# Mutating an antibody against ThiS

The target was ThiS from Pseudomonadota, a small sulfur carrier protein of thiamine biosynthesis. The site combined several strands, their neighbouring loops and the glycine-rich C-terminal tail.

Target sequence: MVEIQLNGEKRQLASMLLADLIAELNLSQQAIAVAVNRQIIPKSQWAEHELQVDDKVDVVRAIGGG

Starting antibody Fv: VH: EVQLVQSGAEVKKPGESLKISCKGSGYRFALYWIGWVRQMPGKGLEWMGIILAADDDTRYSPSFQGQVTISADKSITTAYLQWSSLKASDTAMYYCARIDEDLNGKISSLWGQGTLVTVSS VL: DIVMTQTPLSSPVTLGQPASISCRSSQSLVDSDGRTQLSWLQQRPGQPPRLLIYEVSNRDSGVPDRFSGSGAGTDFTLKISRVEAEDVGVYYCMQTLHRPLTFGGGTKVEIK

Predicted structure:
């Protein structure tokens, strides 16, 4: 189990992969932007990005546009 | 200051091409989706589509798919809306906008000032 | 697509009197977390739209408390308790649950 901060709240993860977190949040198909420790992680890198203990993950969903 | 600044008004003829711009400043441009909204004269608002510059991920509302091209250049923090061949029915006010929600439900909203496009023969 | 229907189309109001605007969605706007994805925008004459209210009833920063939102499920209301001259404009509801995101047709508030 890996503990991270997700939009400022602590969260326990069974998987360290960013893509698995995004899938668990049911956001894989949504218009989102993801930063880890204030660094943008492009969608092409989500499947390979390994989260570490105490990582600060910010997810922002666009609610404008199509 | 955080803002979206759009290019100036355009007067064009049917069949001409056009590319209008929306420059973001005061924030990390590539991190946020930017969208385009059409407002035809005397009518309401319609979302046209959105783009995330970091991924070149562009998504269109179905009625605008294939009708316009949305693009971005993150090196100059600018999003674009373009037509290859304008029609009179493209006459409208066009806004760029950034409306974002964090996972806690907090919304922030930022709008450009609008670009009036007039297409007449 | 979720259809958003606003009534009335025009709301002429005596200065200082209340105004009430209705918005109805073609389906529930409640998301999987129990939040209701309904916002209200204001567009003053000659200006871009401005966010007033998100999640049914939360006023955005700087929005006066004479604006209030209410509703649940598919039926929503924006109220202005005492209309001021600066409140003239067109008000839109917008659903933010399912793509494509859609607006109501707008309600014009004007002083009679």
């Amino acid at each position: 189990m890996v503990e991270i901060q997700l939009n400022g709240e602590k969260r326990q993860l069974a998987s360290m992969l960013l893509a698995d977190l995004i899938a668990e949040l049911n956001l894989s198909q949504q218009a989102i932007a993801v930063a880890v420790n204030r660094q943008i992680i492009p969608k092409s890198q989500w499947a390979e990005h390994e989260l570490q203990v105490d990582d600060k993950v910010d997810v922002v969903r666009a609610i404008g546009g199509g | 200051e955080v803002q979206l600044v759009q290019s100036g008004a355009e007067v064009k003829k049917p069949g001409e091409s056009l590319k209008i711009s929306c420059k973001g400043s005061g924030y990390r441009f590539a991190l946020y989706w930017i969208g385009w909204v059409r407002q035809m004269p005397g009518k309401g608002l319609e979302w046209m589509g959105i783009i995330l510059a970091a991924d070149d991920d562009t998504r269109y509302s179905p009625s605008f798919q294939g009708q316009v091209t949305i693009s971005a250049d993150k090196s100059i923090t600018t999003a674009y809306l373009q037509w290859s061949s304008l029609k009179a029915s493209d006459t409208a006010m066009y806004y760029c906008a950034r409306i974002d929600e964090d996972l806690n439900g907090k919304i922030s909203s930022l709008w450009g000032q609008g670009t009036l496009v007039t297409v007449s023969s | 697509d979720i259809v958003m229907t606003q009534t009335p189309l025009s709301s002429p109001v005596t200065l200082g009197q209340p105004a009430s605007i209705s918005c109805r969605s073609s389906q529930s706007l409640v998301d999987s977390d129990g939040r209701t994805q309904l916002s209200w925008l204001q567009q003053r004459p000659g200006q871009p739209p401005r966010l007033l209210i998100y999640e049914v009833s939360n006023r955005d920063s700087g929005v006066p408390d004479r604006f209030s939102g209410s509703g649940a499920g598919t039926d929503f209301t924006l109220k202005i308790s005492r209309v001021e001259a600066e409140d003239v404009g067109v008000y839109y509801c917008m659903q933010t649950l399912h793509r494509p995101l859609t607006f109501g047709g707008g309600t014009k508030v004007e002083i009679k």

Antibody residues carry H: or L: for the heavy or light chain, target residues have no prefix, and numbering is sequential along each chain. Each mutant was built from and compared with the baseline, the best design up to that point. All structures and binding effects were predicted by computation, not measured.

## 1. H:D102I

H:D102, in CDR-H3, only grazed the target's N7 and V59 before it was changed to hydrophobic isoleucine. Predicted binding strength for this mutant was lower than for the baseline. It could not be placed reliably on the target, so no contacts explained the loss.

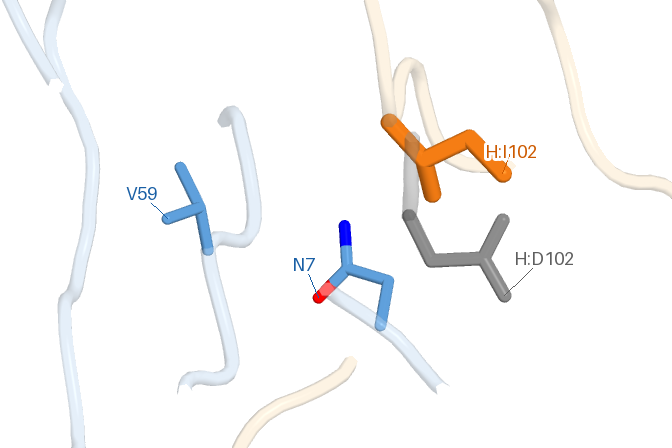
H:D102I near N7 and V59, with the old side chain gray, the new one orange and target residues blue. The close-ups each come from a single predicted structure, whose polar contacts are dashed; the description keeps to bonds found in a majority of the models.

## 2. H:D102Y

The same aspartate, at the edge of N7 and V59, became an aromatic tyrosine. When H:D102Y was introduced, modelled binding weakened. The bound arrangement was again uncertain. With two larger, uncharged replacements both failing, the aspartate's size or charge may have helped shape the loop.

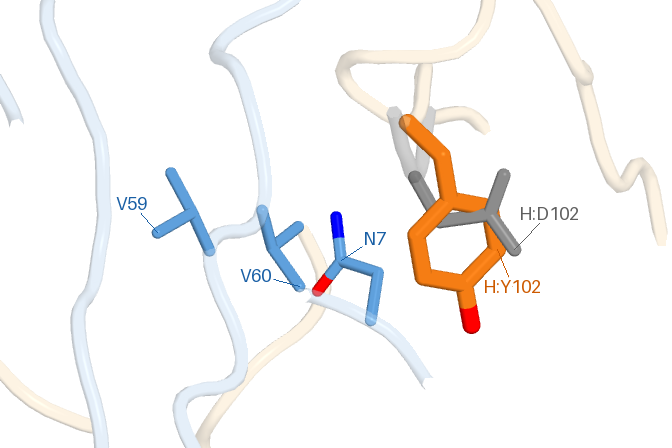
H:D102Y beside the target's N7, V59 and V60.

## 3. H:L31F and H:D102I

H:L31 in CDR-H1, which rested against A33 and I40, became phenylalanine, while H:D102 near N7 and V59 again became isoleucine. Binding under this pair was predicted to be impaired, and no dependable pose emerged. Because H:D102I had been unfavorable alone, the result said little about the phenylalanine.

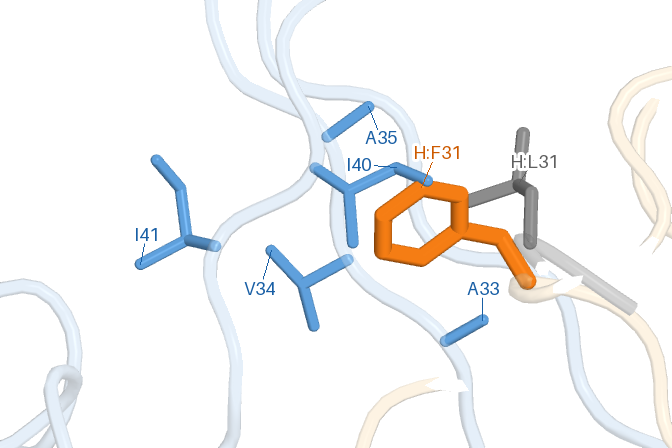
H:L31F, with the mutant laid onto the baseline's pose, near A33, V34, A35, I40 and I41.

## 4. H:L103H

H:L103 in CDR-H3 lay against the target's L6, N7 and V59, and was replaced by the more polar histidine. Computed binding strength seemed level with the baseline, which was kept. Histidine retained only the packing against N7, suggesting that leucine's hydrophobic contacts added little.

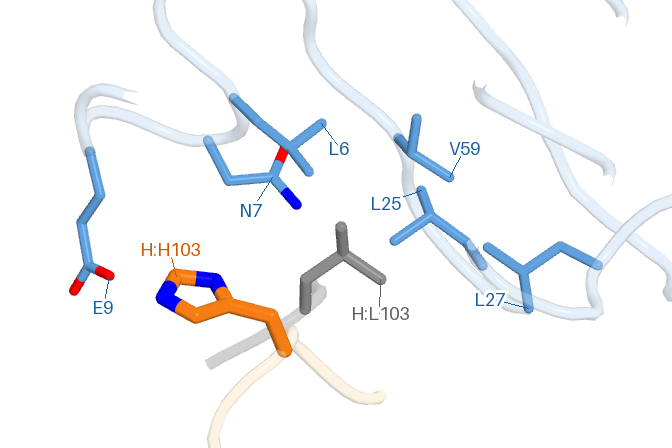
H:L103H among the target's L6, N7, E9 and V59.

## 5. L:R99K

L:R99 in CDR-L3 touched the terminal G66 and hydrogen-bonded to its backbone. When lysine was introduced, predicted binding was essentially unchanged, and the mutation was not adopted.

Lysine made the same contacts, so one long, positive side chain apparently stood in for another. Framework residue H:W47 gained a hydrogen bond to the G64 backbone and lost its packing against G65.

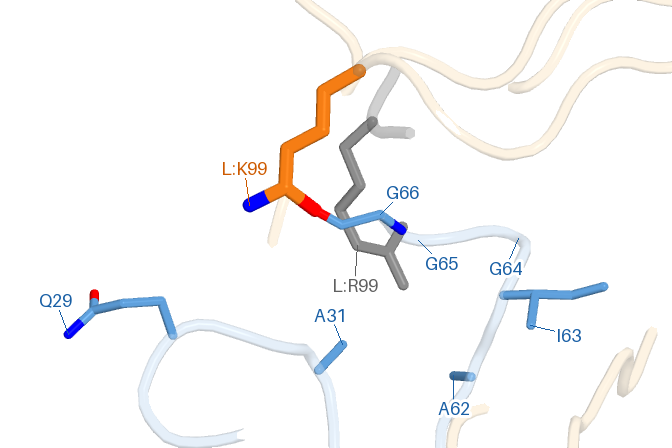
L:R99K beside the target's tail, from A62 to G66.

## 6. H:E101D

H:E101 in CDR-H3 held R61 through a salt bridge and a backbone-to-backbone hydrogen bond, and also leaned on I63. Aspartate kept the charge on a side chain one carbon shorter. Modelled binding under H:E101D was impaired. The mutant's placement was too uncertain to read contacts from, but reach may have mattered as well as charge.

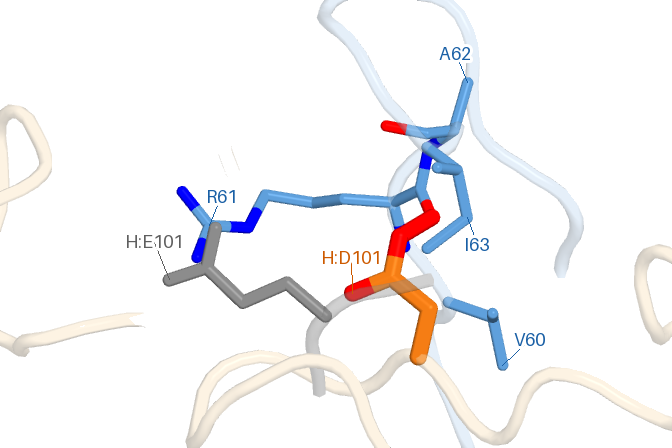
H:E101D with the target's V60, R61, A62 and I63.

## 7. H:L103S

The leucine that contacted the target's L6, N7 and V59 was cut down to a small, polar serine. Predicted binding strength was about the same, and the baseline stood. Serine merely brushed N7 and V59. Like histidine, it suggested that a visible contact can be dispensable.

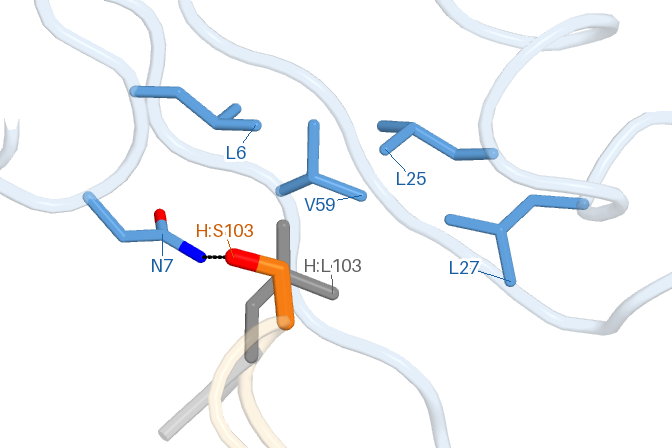
H:L103S near the target's L6, N7 and V59.

## 8. H:L31I and H:I107L

H:L31 touched A33 and I40, and H:I107 in CDR-H3 touched I63. When each was exchanged for its isomer, computed binding weakened. The complex could not be modelled with confidence. Altered branching may have spoiled a close fit, but neither mutation was tested alone.

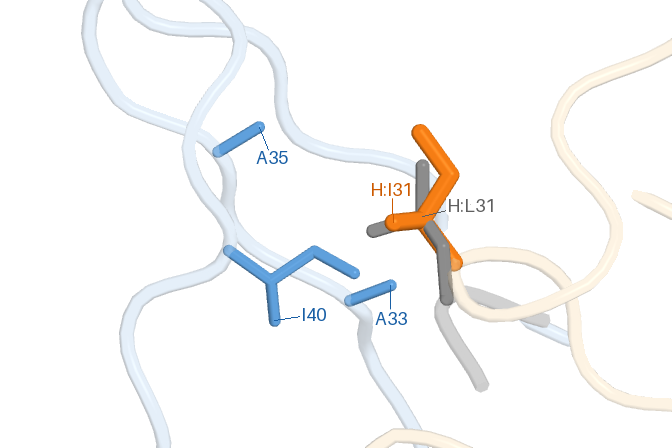
H:L31I facing the target's A33, A35 and I40.

## 9. H:I99L and L:H98E

H:I99 in CDR-H3 packed against I63 and shared a backbone hydrogen bond with it, whereas L:H98 in CDR-L3 had no lasting target contact. With leucine and glutamate in their places, predicted binding strength was far higher, and this mutant became the baseline.

H:L99 kept both interactions with I63, L:E98 still made no steady contact, and H:N104 gained a hydrogen bond to the N7 backbone. These modest changes did not account for so large a gain. Leucine may have fitted better, or glutamate may have altered the local charge or loop shape, but the credit belonged to the pair.

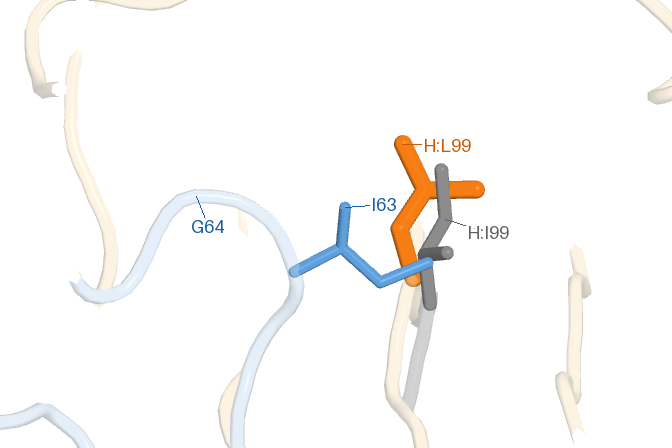
H:I99L next to the target's I63 and G64.

## 10. H:L103V and L:R99N

H:L103 lay against the target's L6, N7 and V59, and in this baseline L:R99 hydrogen-bonded to the G65 backbone. Both were shortened. Predicted binding strength was lower than for the baseline.

Valine only skimmed N7, and asparagine scarcely reached G64. The bond from H:N104 to N7 disappeared, as did a close approach between the like charges of L:R35 and R61. Since H:103 had tolerated other changes, L:R99N was the likelier cause, though it was not isolated.

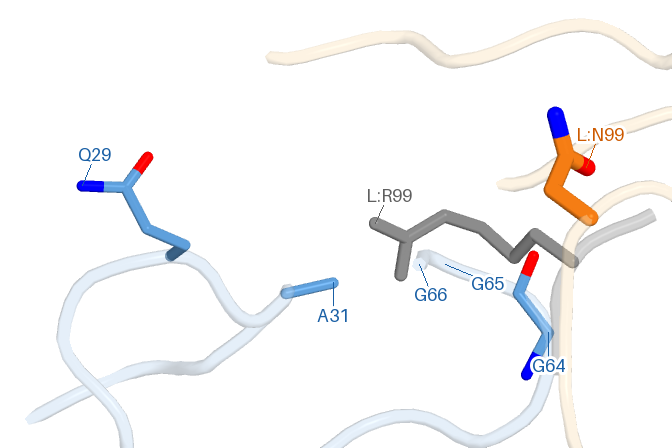
L:R99N near the target's Q29, A31 and G64 to G66.

## 11. H:Y32D

H:Y32 in CDR-H1 rested on V60. When aspartate replaced it, modelled binding was left essentially unchanged, so the tyrosine stayed.

Aspartate had no persistent contact. Elsewhere, H:Y27 met R38, and L:R99 gained hydrogen bonds to the I63 and G64 backbones. H:R28 and H:R59 lost their bonds to the R38 and Q29 backbones, and H:D55 left P42. These gains and losses may have cancelled out.

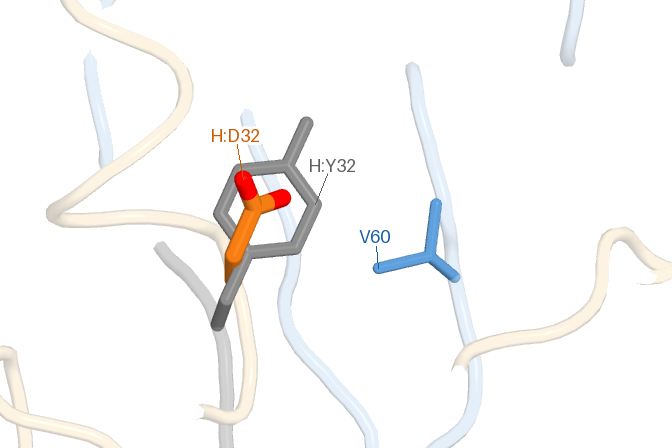
H:Y32D beside the target's V60.

## 12. H:L31F

H:L31, in contact with A33 and I40, became phenylalanine, this time as a single mutation. Binding under H:L31F was predicted to improve, and the mutant became the baseline.

The ring kept both contacts and extended to V34, A35, D58 and V60. A broad aromatic side chain probably covered this largely hydrophobic strand surface more fully, with the small alanines leaving it room. H:R28 also gained packing against R38, and L:R99 replaced L:L101 against G64, while hydrogen bonds from H:R59 to Q29 and H:N104 to N7 were lost. In mutant 3, H:D102I had probably masked this benefit, although the baseline also differed.

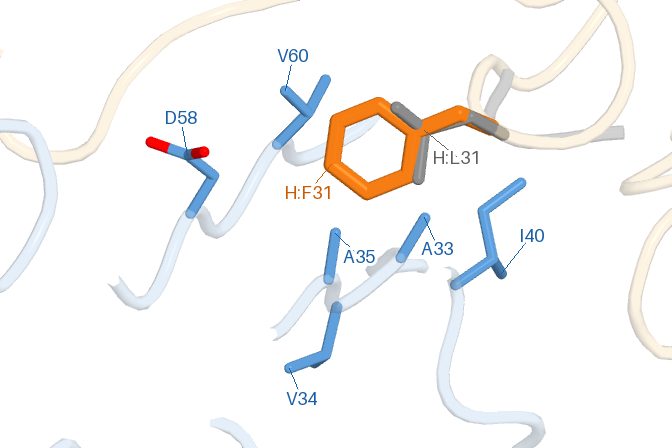
H:L31F with the target's A33, V34, A35, I40, D58 and V60.

## 13. H:E101Y and L:R99Q

H:E101 packed against R61 and I63, with its salt bridge and backbone bond to R61. L:R99 now touched G64 and hydrogen-bonded to its backbone. With both made neutral, computed binding strength fell below the baseline's.

Tyrosine preserved the packing and backbone bond but could not form the salt bridge. Glutamine still touched and hydrogen-bonded to G64, though the backbone-to-backbone bond went, and H:R59 regained its bond to Q29. The missing charge pair was a plausible cause, but either mutation could have contributed.

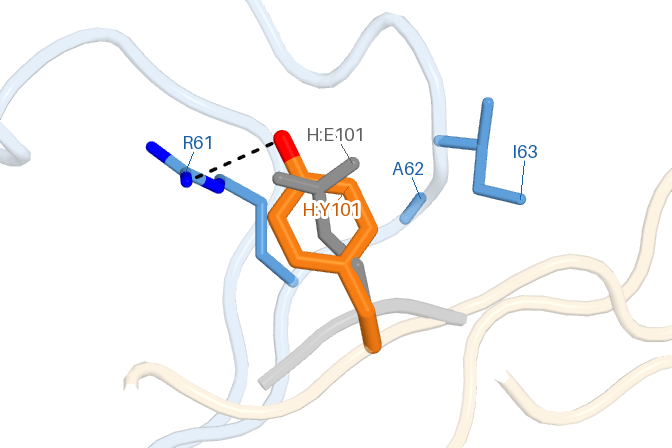
H:E101Y alongside the target's R61, A62 and I63.

## 14. H:R28K and H:F31L

H:R28 in CDR-H1 lay against R38 and bonded to its backbone, while H:F31 covered the patch around A33, I40 and V60. When lysine and the original leucine were introduced, predicted binding weakened.

Lysine lost both interactions and left its positive charge near that of R38. Leucine reached most of the patch but not D58. Packing also vanished between H:E101 and both R61 and I63, and between H:L103 and V59. The result fitted a preference for phenylalanine, though repulsion at H:K28 may have shared the blame.

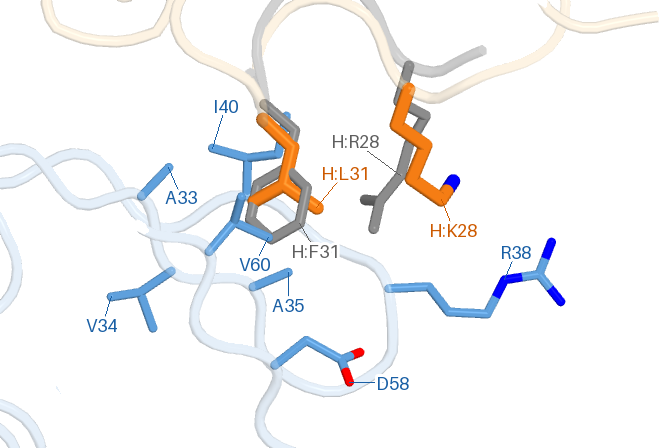
H:F31L and H:R28K near A33, V34, A35, R38, I40, D58 and V60.

## 15. H:E101D and L:E98Y

H:E101, the partner of R61 and I63, was shortened to aspartate, and L:E98, lightly touching G64 and G65, became tyrosine. Modelled binding under this pair was severely impaired.

Neither new residue held a steady contact. H:F31 parted from D58, and the hydrogen bonds from H:W33 to A31 and L:T96 to G64 were lost. Aspartate's failure to engage R61 supported the idea from mutant 6 that length mattered, while the share due to L:E98Y remained unknown.

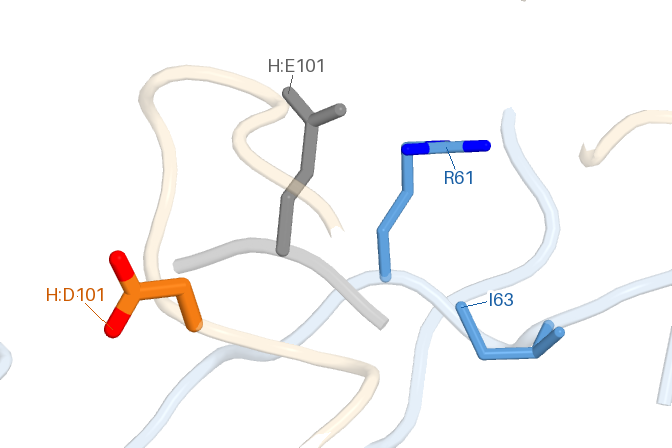
H:E101D with the target's R61 and I63.

## 16. H:D57K

H:D57 in CDR-H2 had no stable target contact, and lysine reversed its charge. Predicted binding strength was far lower than for the baseline.

Lysine made no steady contact either, but nearby H:D55 lost its packing and hydrogen bond with K43, and H:W33 lost its bond to the A31 backbone. H:R59 already sat close to the positive K43, so the aspartate may have balanced charges that another lysine tipped toward repulsion.

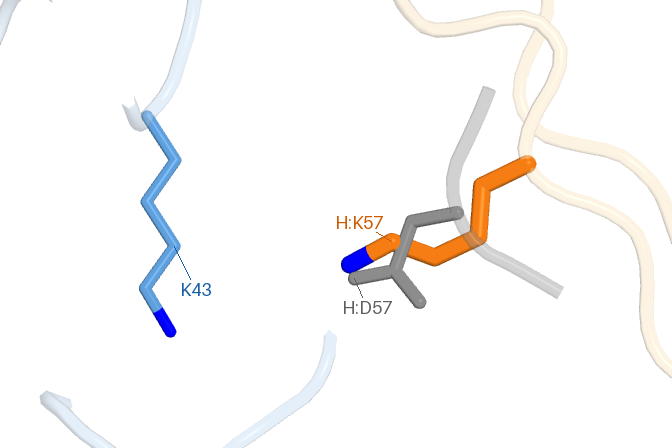
H:D57K and the target's K43.

## The resulting design

The best design was mutant 12, which carried H:L31F, H:I99L and L:H98E. It was predicted to bind far better than the starting antibody, with moderate confidence in the modelled interface.

Final sequences: VH: EVQLVQSGAEVKKPGESLKISCKGSGYRFAFYWIGWVRQMPGKGLEWMGIILAADDDTRYSPSFQGQVTISADKSITTAYLQWSSLKASDTAMYYCARLDEDLNGKISSLWGQGTLVTVSS VL: DIVMTQTPLSSPVTLGQPASISCRSSQSLVDSDGRTQLSWLQQRPGQPPRLLIYEVSNRDSGVPDRFSGSGAGTDFTLKISRVEAEDVGVYYCMQTLERPLTFGGGTKVEIK

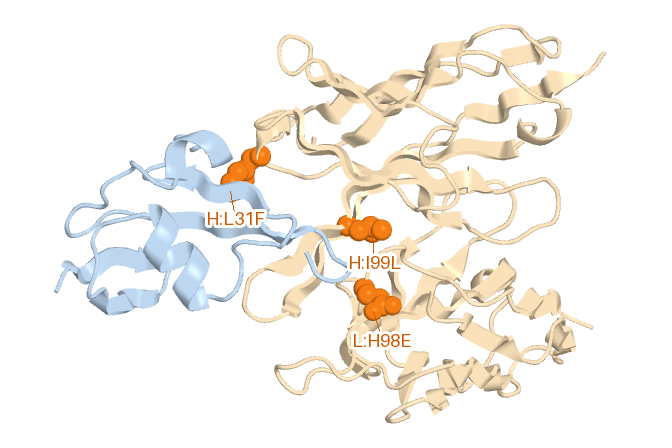
The final complex, with ThiS pale blue, the antibody pale orange and the mutated side chains as orange spheres.

## What ThiS wanted from a binder

The predictions favored a broad aromatic side chain at H:31, where phenylalanine covered the patch around A33, A35, I40 and V60. They also favored glutamate at H:101, long enough to form a salt bridge with R61. Leucine at H:99, against I63, and glutamate at L:98 were favored as a pair. A long, positive residue at L:99 suited the backbone of the glycine tail, and arginine at H:28 seemed worth keeping against R38. H:W33 and H:D55 supplied further hydrogen bonds to the target's backbone but were never varied.

H:103 and H:32 tolerated the polar replacements tried, without predicted gain. The predictions argued against shortening H:E101, placing bulky, uncharged residues at H:102, or putting a positive charge at H:57. The aspartates at those last two positions appeared to matter despite making little or no direct contact with ThiS.